Designing a minibinder against a Brucella TetR family regulator

The target is a TetR family transcriptional regulator from Brucella pseudogrignonensis, possibly a single domain of it. Its site is a mostly helical surface of hydrophobic side chains bordered by charged ones.

Target sequence: MCSQPTGRNRGGIETCIRRAVDAGELVSTTNIRGLANLFHTFLMGIAFEARDGADGGDINEAVTALMQIWDRHMAT

The starting binder, 81 residues long, meets this surface mainly with its first two helices: MSKIENAVNNILELAKRFKGKSSPELRRAFIVFPLIEIAQLVKDDPEKIKKLKILIKKLKESADEEDIEAYEEVEKELDEL

Folding the sequences together gives this model.
């Protein structure tokens, strides 16, 4: 069985993005820390909705915009 | 839909959009990290914690095999609150 990162989220979003750049899945000019911070902040925003969010809010348009940014960094 | 259910659904929508576009490890982080953050934010509200636990159990029961460990990690964190 392949080693898994331990369950404390040690790999973090930045580490996973760095691996994607190193593997050629994202372009070599990727601002790794910037992209990681963008995704981390987005995920925190979703988590805050559980406590503070408006009723029935839906972020499909925001997710679409986020994925367009990701897609622009993909090597293919 | 409750605020917790909505937030969980948004997390799953993002993870779904990443399928095939990132490593499985990154998709797992997009599931685990925000669910644990939700737990921390609502940990003093027993009714919200109870609802979150029920949602995670249901998600694990219907999850793809590759995602089961992510939900088990979340369940462990919830039990330690």

Every structure and outcome here is computed, and no binding has been measured. Each mutant is compared with the working design, the best so far. Edits come in pairs, so neither can take sole credit or blame.

The mutant E25M+L41I performs about as well as the starting design in silico. Binder position 25, on helix 2, trades a salt bridge with target Arg19 for packing on Cys2. Ile41, like the leucine it replaces, lies against target Ala47 and Phe48, and also reaches Arg51. Neither edit is kept.

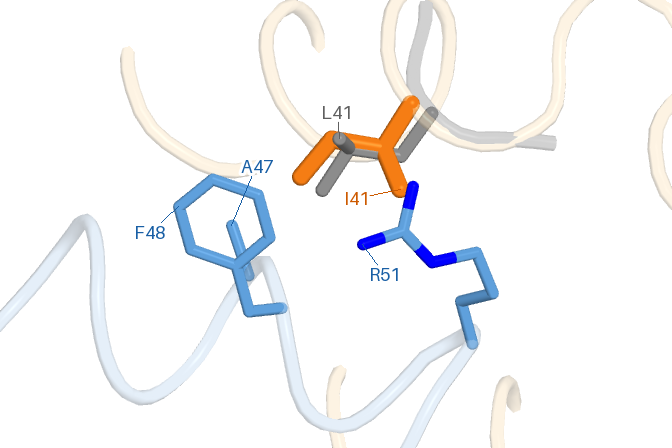
L41I with target Ala47, Phe48 and Arg51; close-ups show old side chains gray, new ones orange and target residues blue. In every panel, a dashed line is a polar contact in that particular model; the text goes by what most predictions agree on, which may be fewer bonds.

A7L+I38L underperforms by a wide margin in silico. On binder helix 1, Leu7 retains target Ala50 but loses Glu49, and nearby Asn10 loses its hydrogen bond to Glu49. On helix 2, Leu38 exchanges target Ala47 for Arg51. This alanine-rich patch may leave little room for a larger or differently branched side chain.

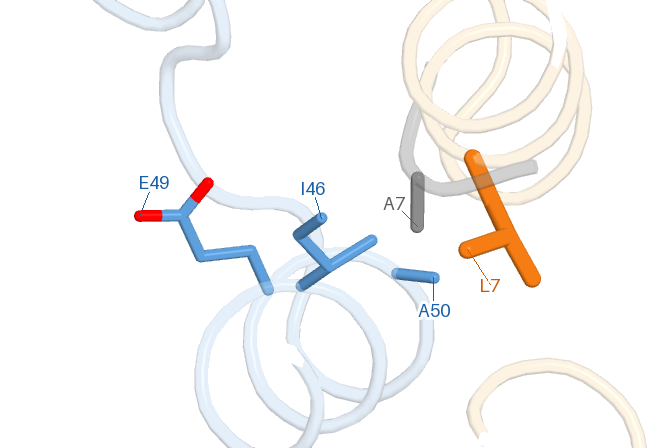
A7L beside target Ile46, Glu49 and Ala50.

L14N+E25W also falls far short in silico, and its placement on the target is too uncertain to interpret. The original binder Leu14 rests on target Phe42 and Leu43, where a polar amide would plausibly be costly. Tryptophan meanwhile removes the charge that paired with target Arg19.

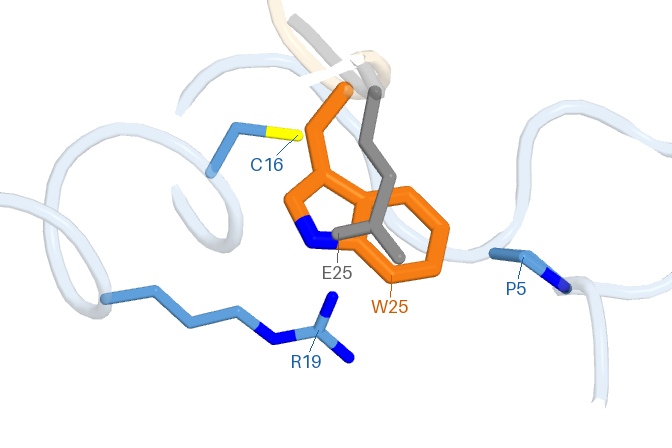
E25W overlaid on the earlier pose, with target Pro5, Cys16 and Arg19.

R17E+E77Q roughly matches the working design in silico and is set aside. Binder Glu17 loses arginine's hydrogen bond to target Thr64 but still lies across Val63 and Met67, suggesting that packing matters more here than charge. Binder position 77, on helix 4, goes from no steady contact to grazing target Pro5.

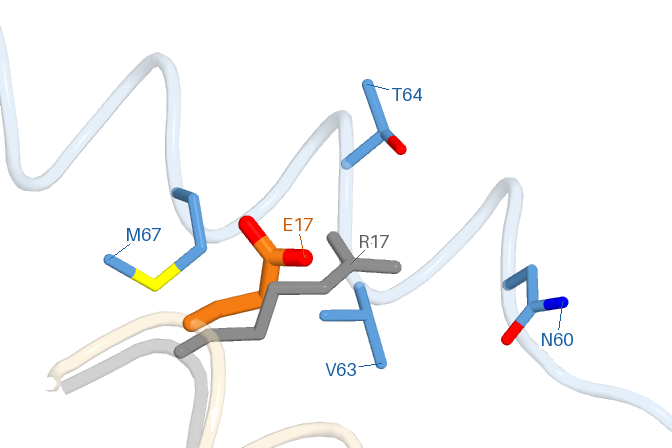
R17E beside target Asn60, Val63, Thr64 and Met67.

F18M+V42I outperforms the working design in silico, and both edits are carried forward. Binder Met18 keeps target Met67 and Trp70 while giving up Phe39. Binder Ile42 only brushes target Arg51, which its neighbor Leu41 now contacts. Flexible methionine may fit more easily than a rigid ring, but the contacts alone do not explain the gain.

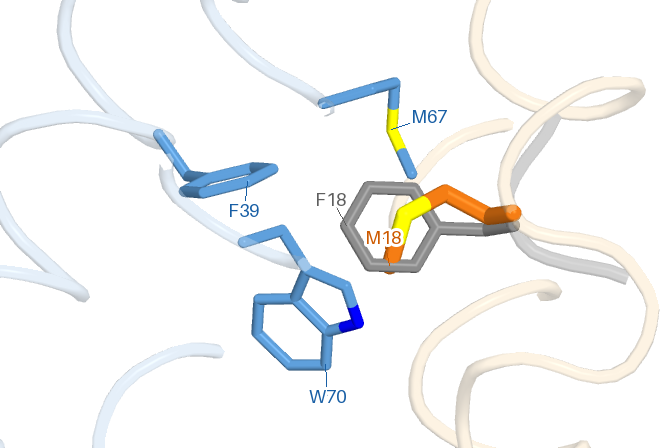
F18M with target Phe39, Met67 and Trp70.

With K21I+P34N, the design underperforms heavily in silico and its pose shifts. Lys21, in the loop between the binder's first two helices, makes a backbone hydrogen bond with target Trp70, a salt bridge with Asp71 and contact with Met74. Isoleucine merely leans on Trp70, so an anchor may have been lost. Binder Asn34 still meets target Leu43, but brings a polar group to a hydrophobic partner.

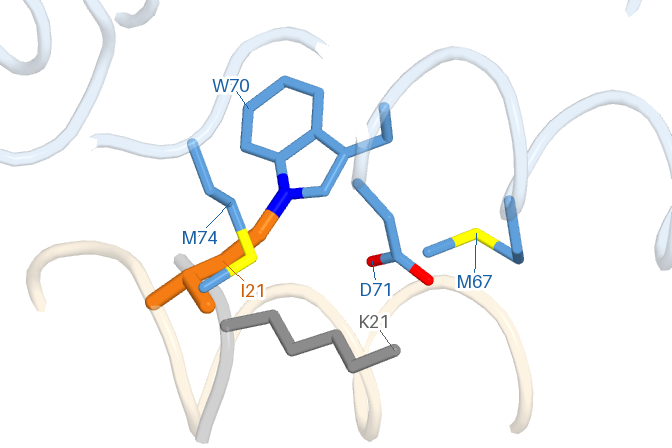
K21I with target Met67, Trp70, Asp71 and Met74.

L14Q+F33D underperforms severely in silico and yields no reliable pose. In the working design, binder Leu14 sits against target Phe42 and Leu66, while Phe33 covers Asn9, Ile13, His40, Leu43 and Met44. Burying an amide and a carboxylate on these largely nonpolar patches would probably strip them of water with little compensation.

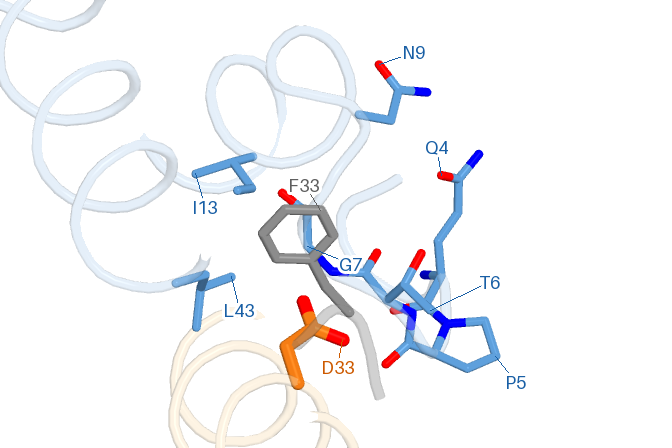
F33D near target Asn9, Ile13 and Leu43.

S23E+E73Q makes no appreciable difference in silico and is not adopted. The binder's loop residue Glu23 comes close to the like charge of target Glu25, while binder position 73 grazes target Pro5 instead of Ser3. Both positions appear peripheral at this stage.

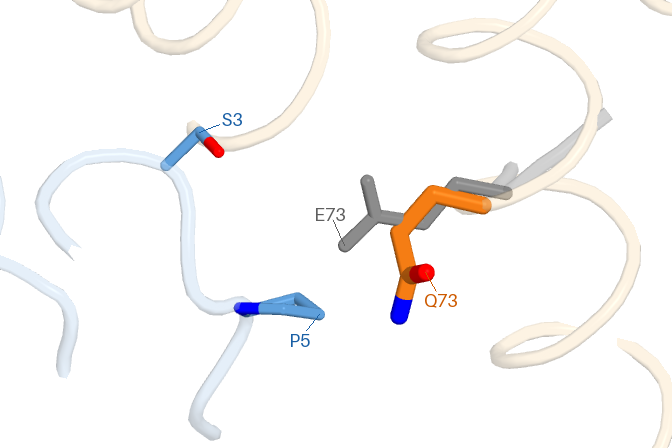
E73Q with target Ser3 and Pro5.

F33I+E37K outperforms in silico and becomes the working design. Binder Ile33 leaves target His40, Leu43 and Met44, keeps Asn9 and Ile13, and adds Arg8. One turn along, Lys37 extends glutamate's contact with target Met44 to Ala47 and Phe48, probably using its long hydrocarbon stem. Binder Glu73 and Glu77 now form salt bridges with target Arg8, which suggests that the pair helps recruit a new edge of the site.

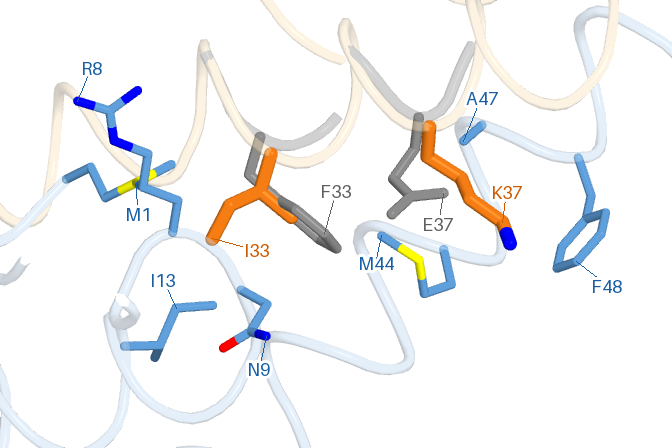
F33I and E37K with target Arg8, Asn9, Ile13, Met44, Ala47 and Phe48.

Next, L26V+L41A underperforms greatly in silico. Binder Leu26 spans target Ile13, Cys16 and Trp70, but valine reaches only Cys16. Binder Ala41 loses target Ala47 and Phe48 and scarcely meets Arg51. Shortening these side chains likely leaves gaps at both ends of helix 2.

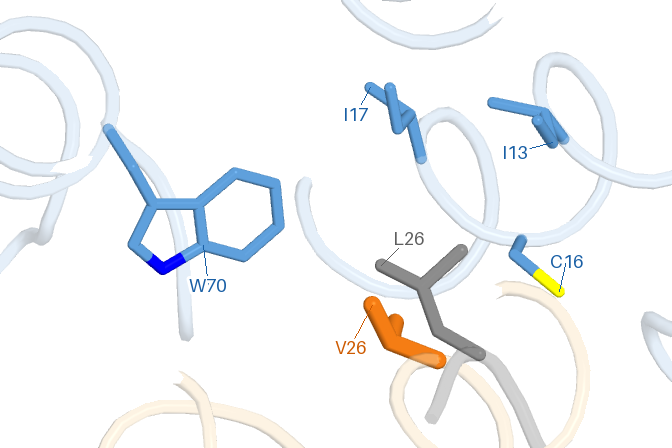
L26V with target Ile13, Cys16, Ile17 and Trp70.

K3Y+R17I underperforms the working design in silico. Binder Tyr3 keeps target Ala50 and Gly53 and adds Asp52, but lacks lysine's hydrogen bond to the Gly53 backbone. Binder Ile17 holds only target Met67, losing Val63 and Thr64. Since the tolerated glutamate kept Val63, reach may be what isoleucine lacks.

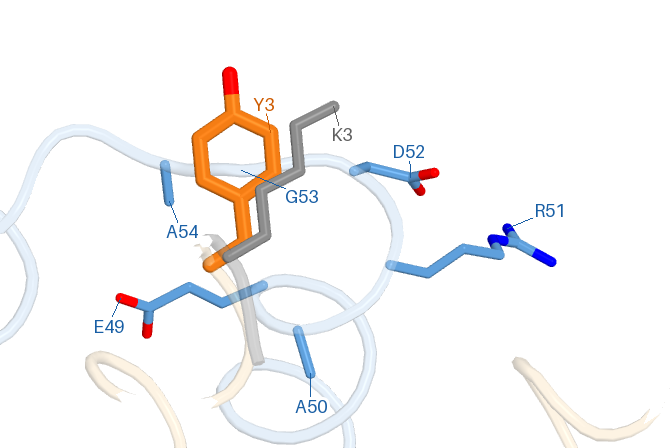
K3Y beside target residues Glu49 through Ala54.

For L14S+R17S, the result is a large underperformance in silico. Binder Ser14 retains target Phe42 but not Leu66, and Ser17 retains Met67 but neither Val63 nor Thr64. Two small polar residues on the same face of helix 1 probably leave this hydrophobic stretch poorly covered.

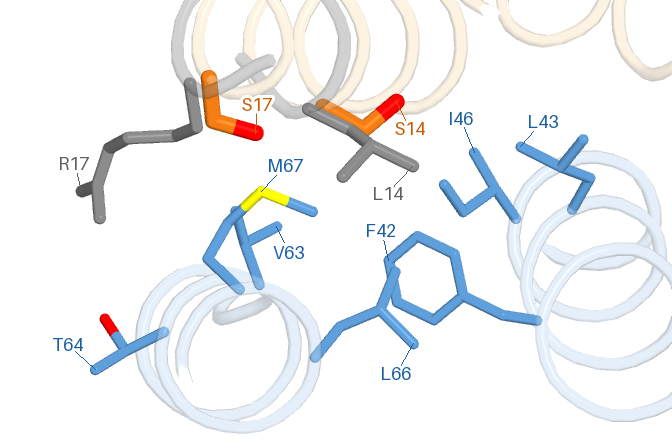
L14S and R17S with target Phe42, Val63, Thr64, Leu66 and Met67.

K21F+L26Y underperforms drastically in silico, and the binder shifts. Its Phe21 gives up the polar links to target Trp70 and Asp71, settling against target Cys16, Ala20, Leu26 and Trp70. Binder Tyr26 loses target Ile13 and Trp70 and hardly reaches Cys16. The rings may compete for space, and both replacements of Lys21 have now accompanied a displaced pose.

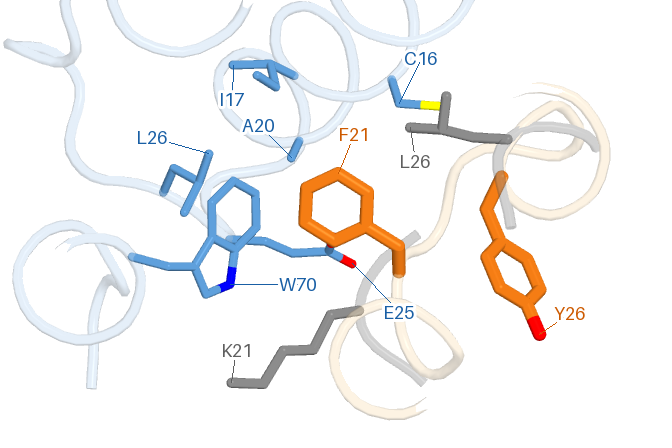
K21F and L26Y, with the old binder overlaid on the new pose, near target Cys16, Ala20 and Trp70.

L14F+I33F underperforms in silico. Binder Phe14 adds target Phe39, Leu43 and Val63 to leucine's partners, so broader contact does not ensure a better design. Binder Phe33 returns to target His40, Leu43 and Met44 and abandons Arg8 and Ile13, while binder Glu73 loses its salt bridge to Arg8. Weakening that edge may outweigh the added packing.

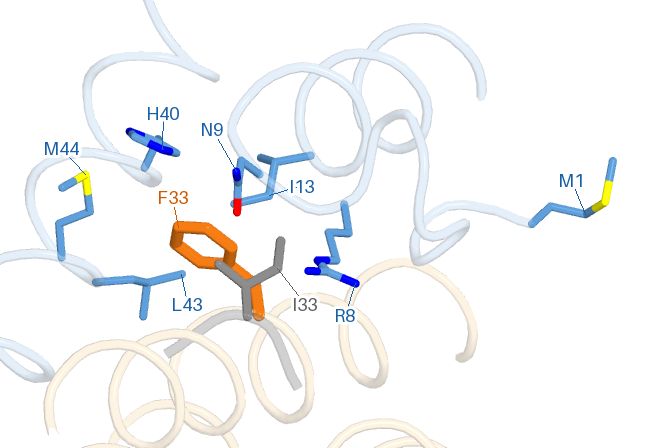
I33F with target Arg8, Asn9, Ile13, His40, Leu43 and Met44.

The pair I4V+A29L outperforms the working design in silico and is retained. Binder position 4 skims target Ala50 both before and after. On helix 2, Ala29 hardly reaches target Ile13, whereas leucine fits against Arg8, Gly12 and Ile13, and binder Ile36 also gains Arg8. Filling the space over a glycine, which has no side chain, is the likelier source of the gain.

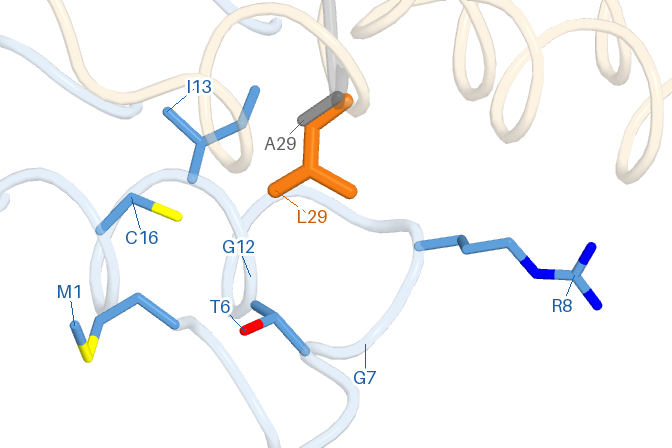
A29L with target Arg8, Gly12 and Ile13.

L29N+I38L underperforms in silico. Binder Asn29 keeps only target Ile13, suggesting that a polar amide covers this spot less well than leucine. As in the earlier I38L mutant, binder Leu38 loses target Ala47, and binder Asn10 loses its hydrogen bond to target Glu49. The recurrence hints that isoleucine's shape helps seat both helices.

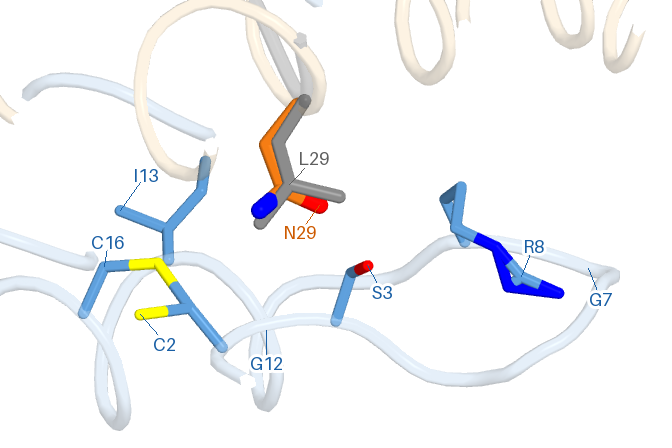
L29N with target Arg8, Gly12 and Ile13.

The best design overall carries I4V+F18M+A29L+F33I+E37K+V42I. It far outperforms the start in silico, with a confidently predicted interface.

Final sequence: MSKVENAVNNILELAKRMKGKSSPELRRLFIVIPLIKIAQLIKDDPEKIKKLKILIKKLKESADEEDIEAYEEVEKELDEL

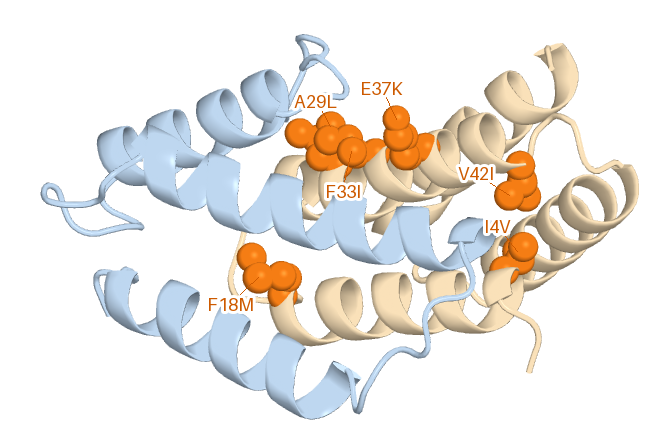
The final complex, with the target pale blue, the binder pale orange and the changed side chains as orange spheres.

For this target, the predictions favor fitted, mostly aliphatic packing with charged anchors at its rim. On binder helix 1, they favor small Ala7 beside target Ala50, Leu14 against Phe42 and Leu66, a side chain at 17 long enough to span Val63 and Met67, and Met18 against Trp70. The binder's loop is best served by Lys21, paired with target Trp70 and Asp71.

On binder helix 2, Leu26, Leu29, Phe30 and Ile33 gather around target Ile13, while Lys37, Ile38 and Leu41 cover the patch around Ala47. Acidic residues at binder positions 73 and 77 complement target Arg8 once it is engaged. The predictions argue against polar replacements at binder positions 14, 29, 33 and 34, shorter side chains at 17, 26 and 41, aromatic rings at 14, 26 and 33, leucine at 7 and 38, and hydrophobic replacements for Lys21, though each warning rests on paired edits.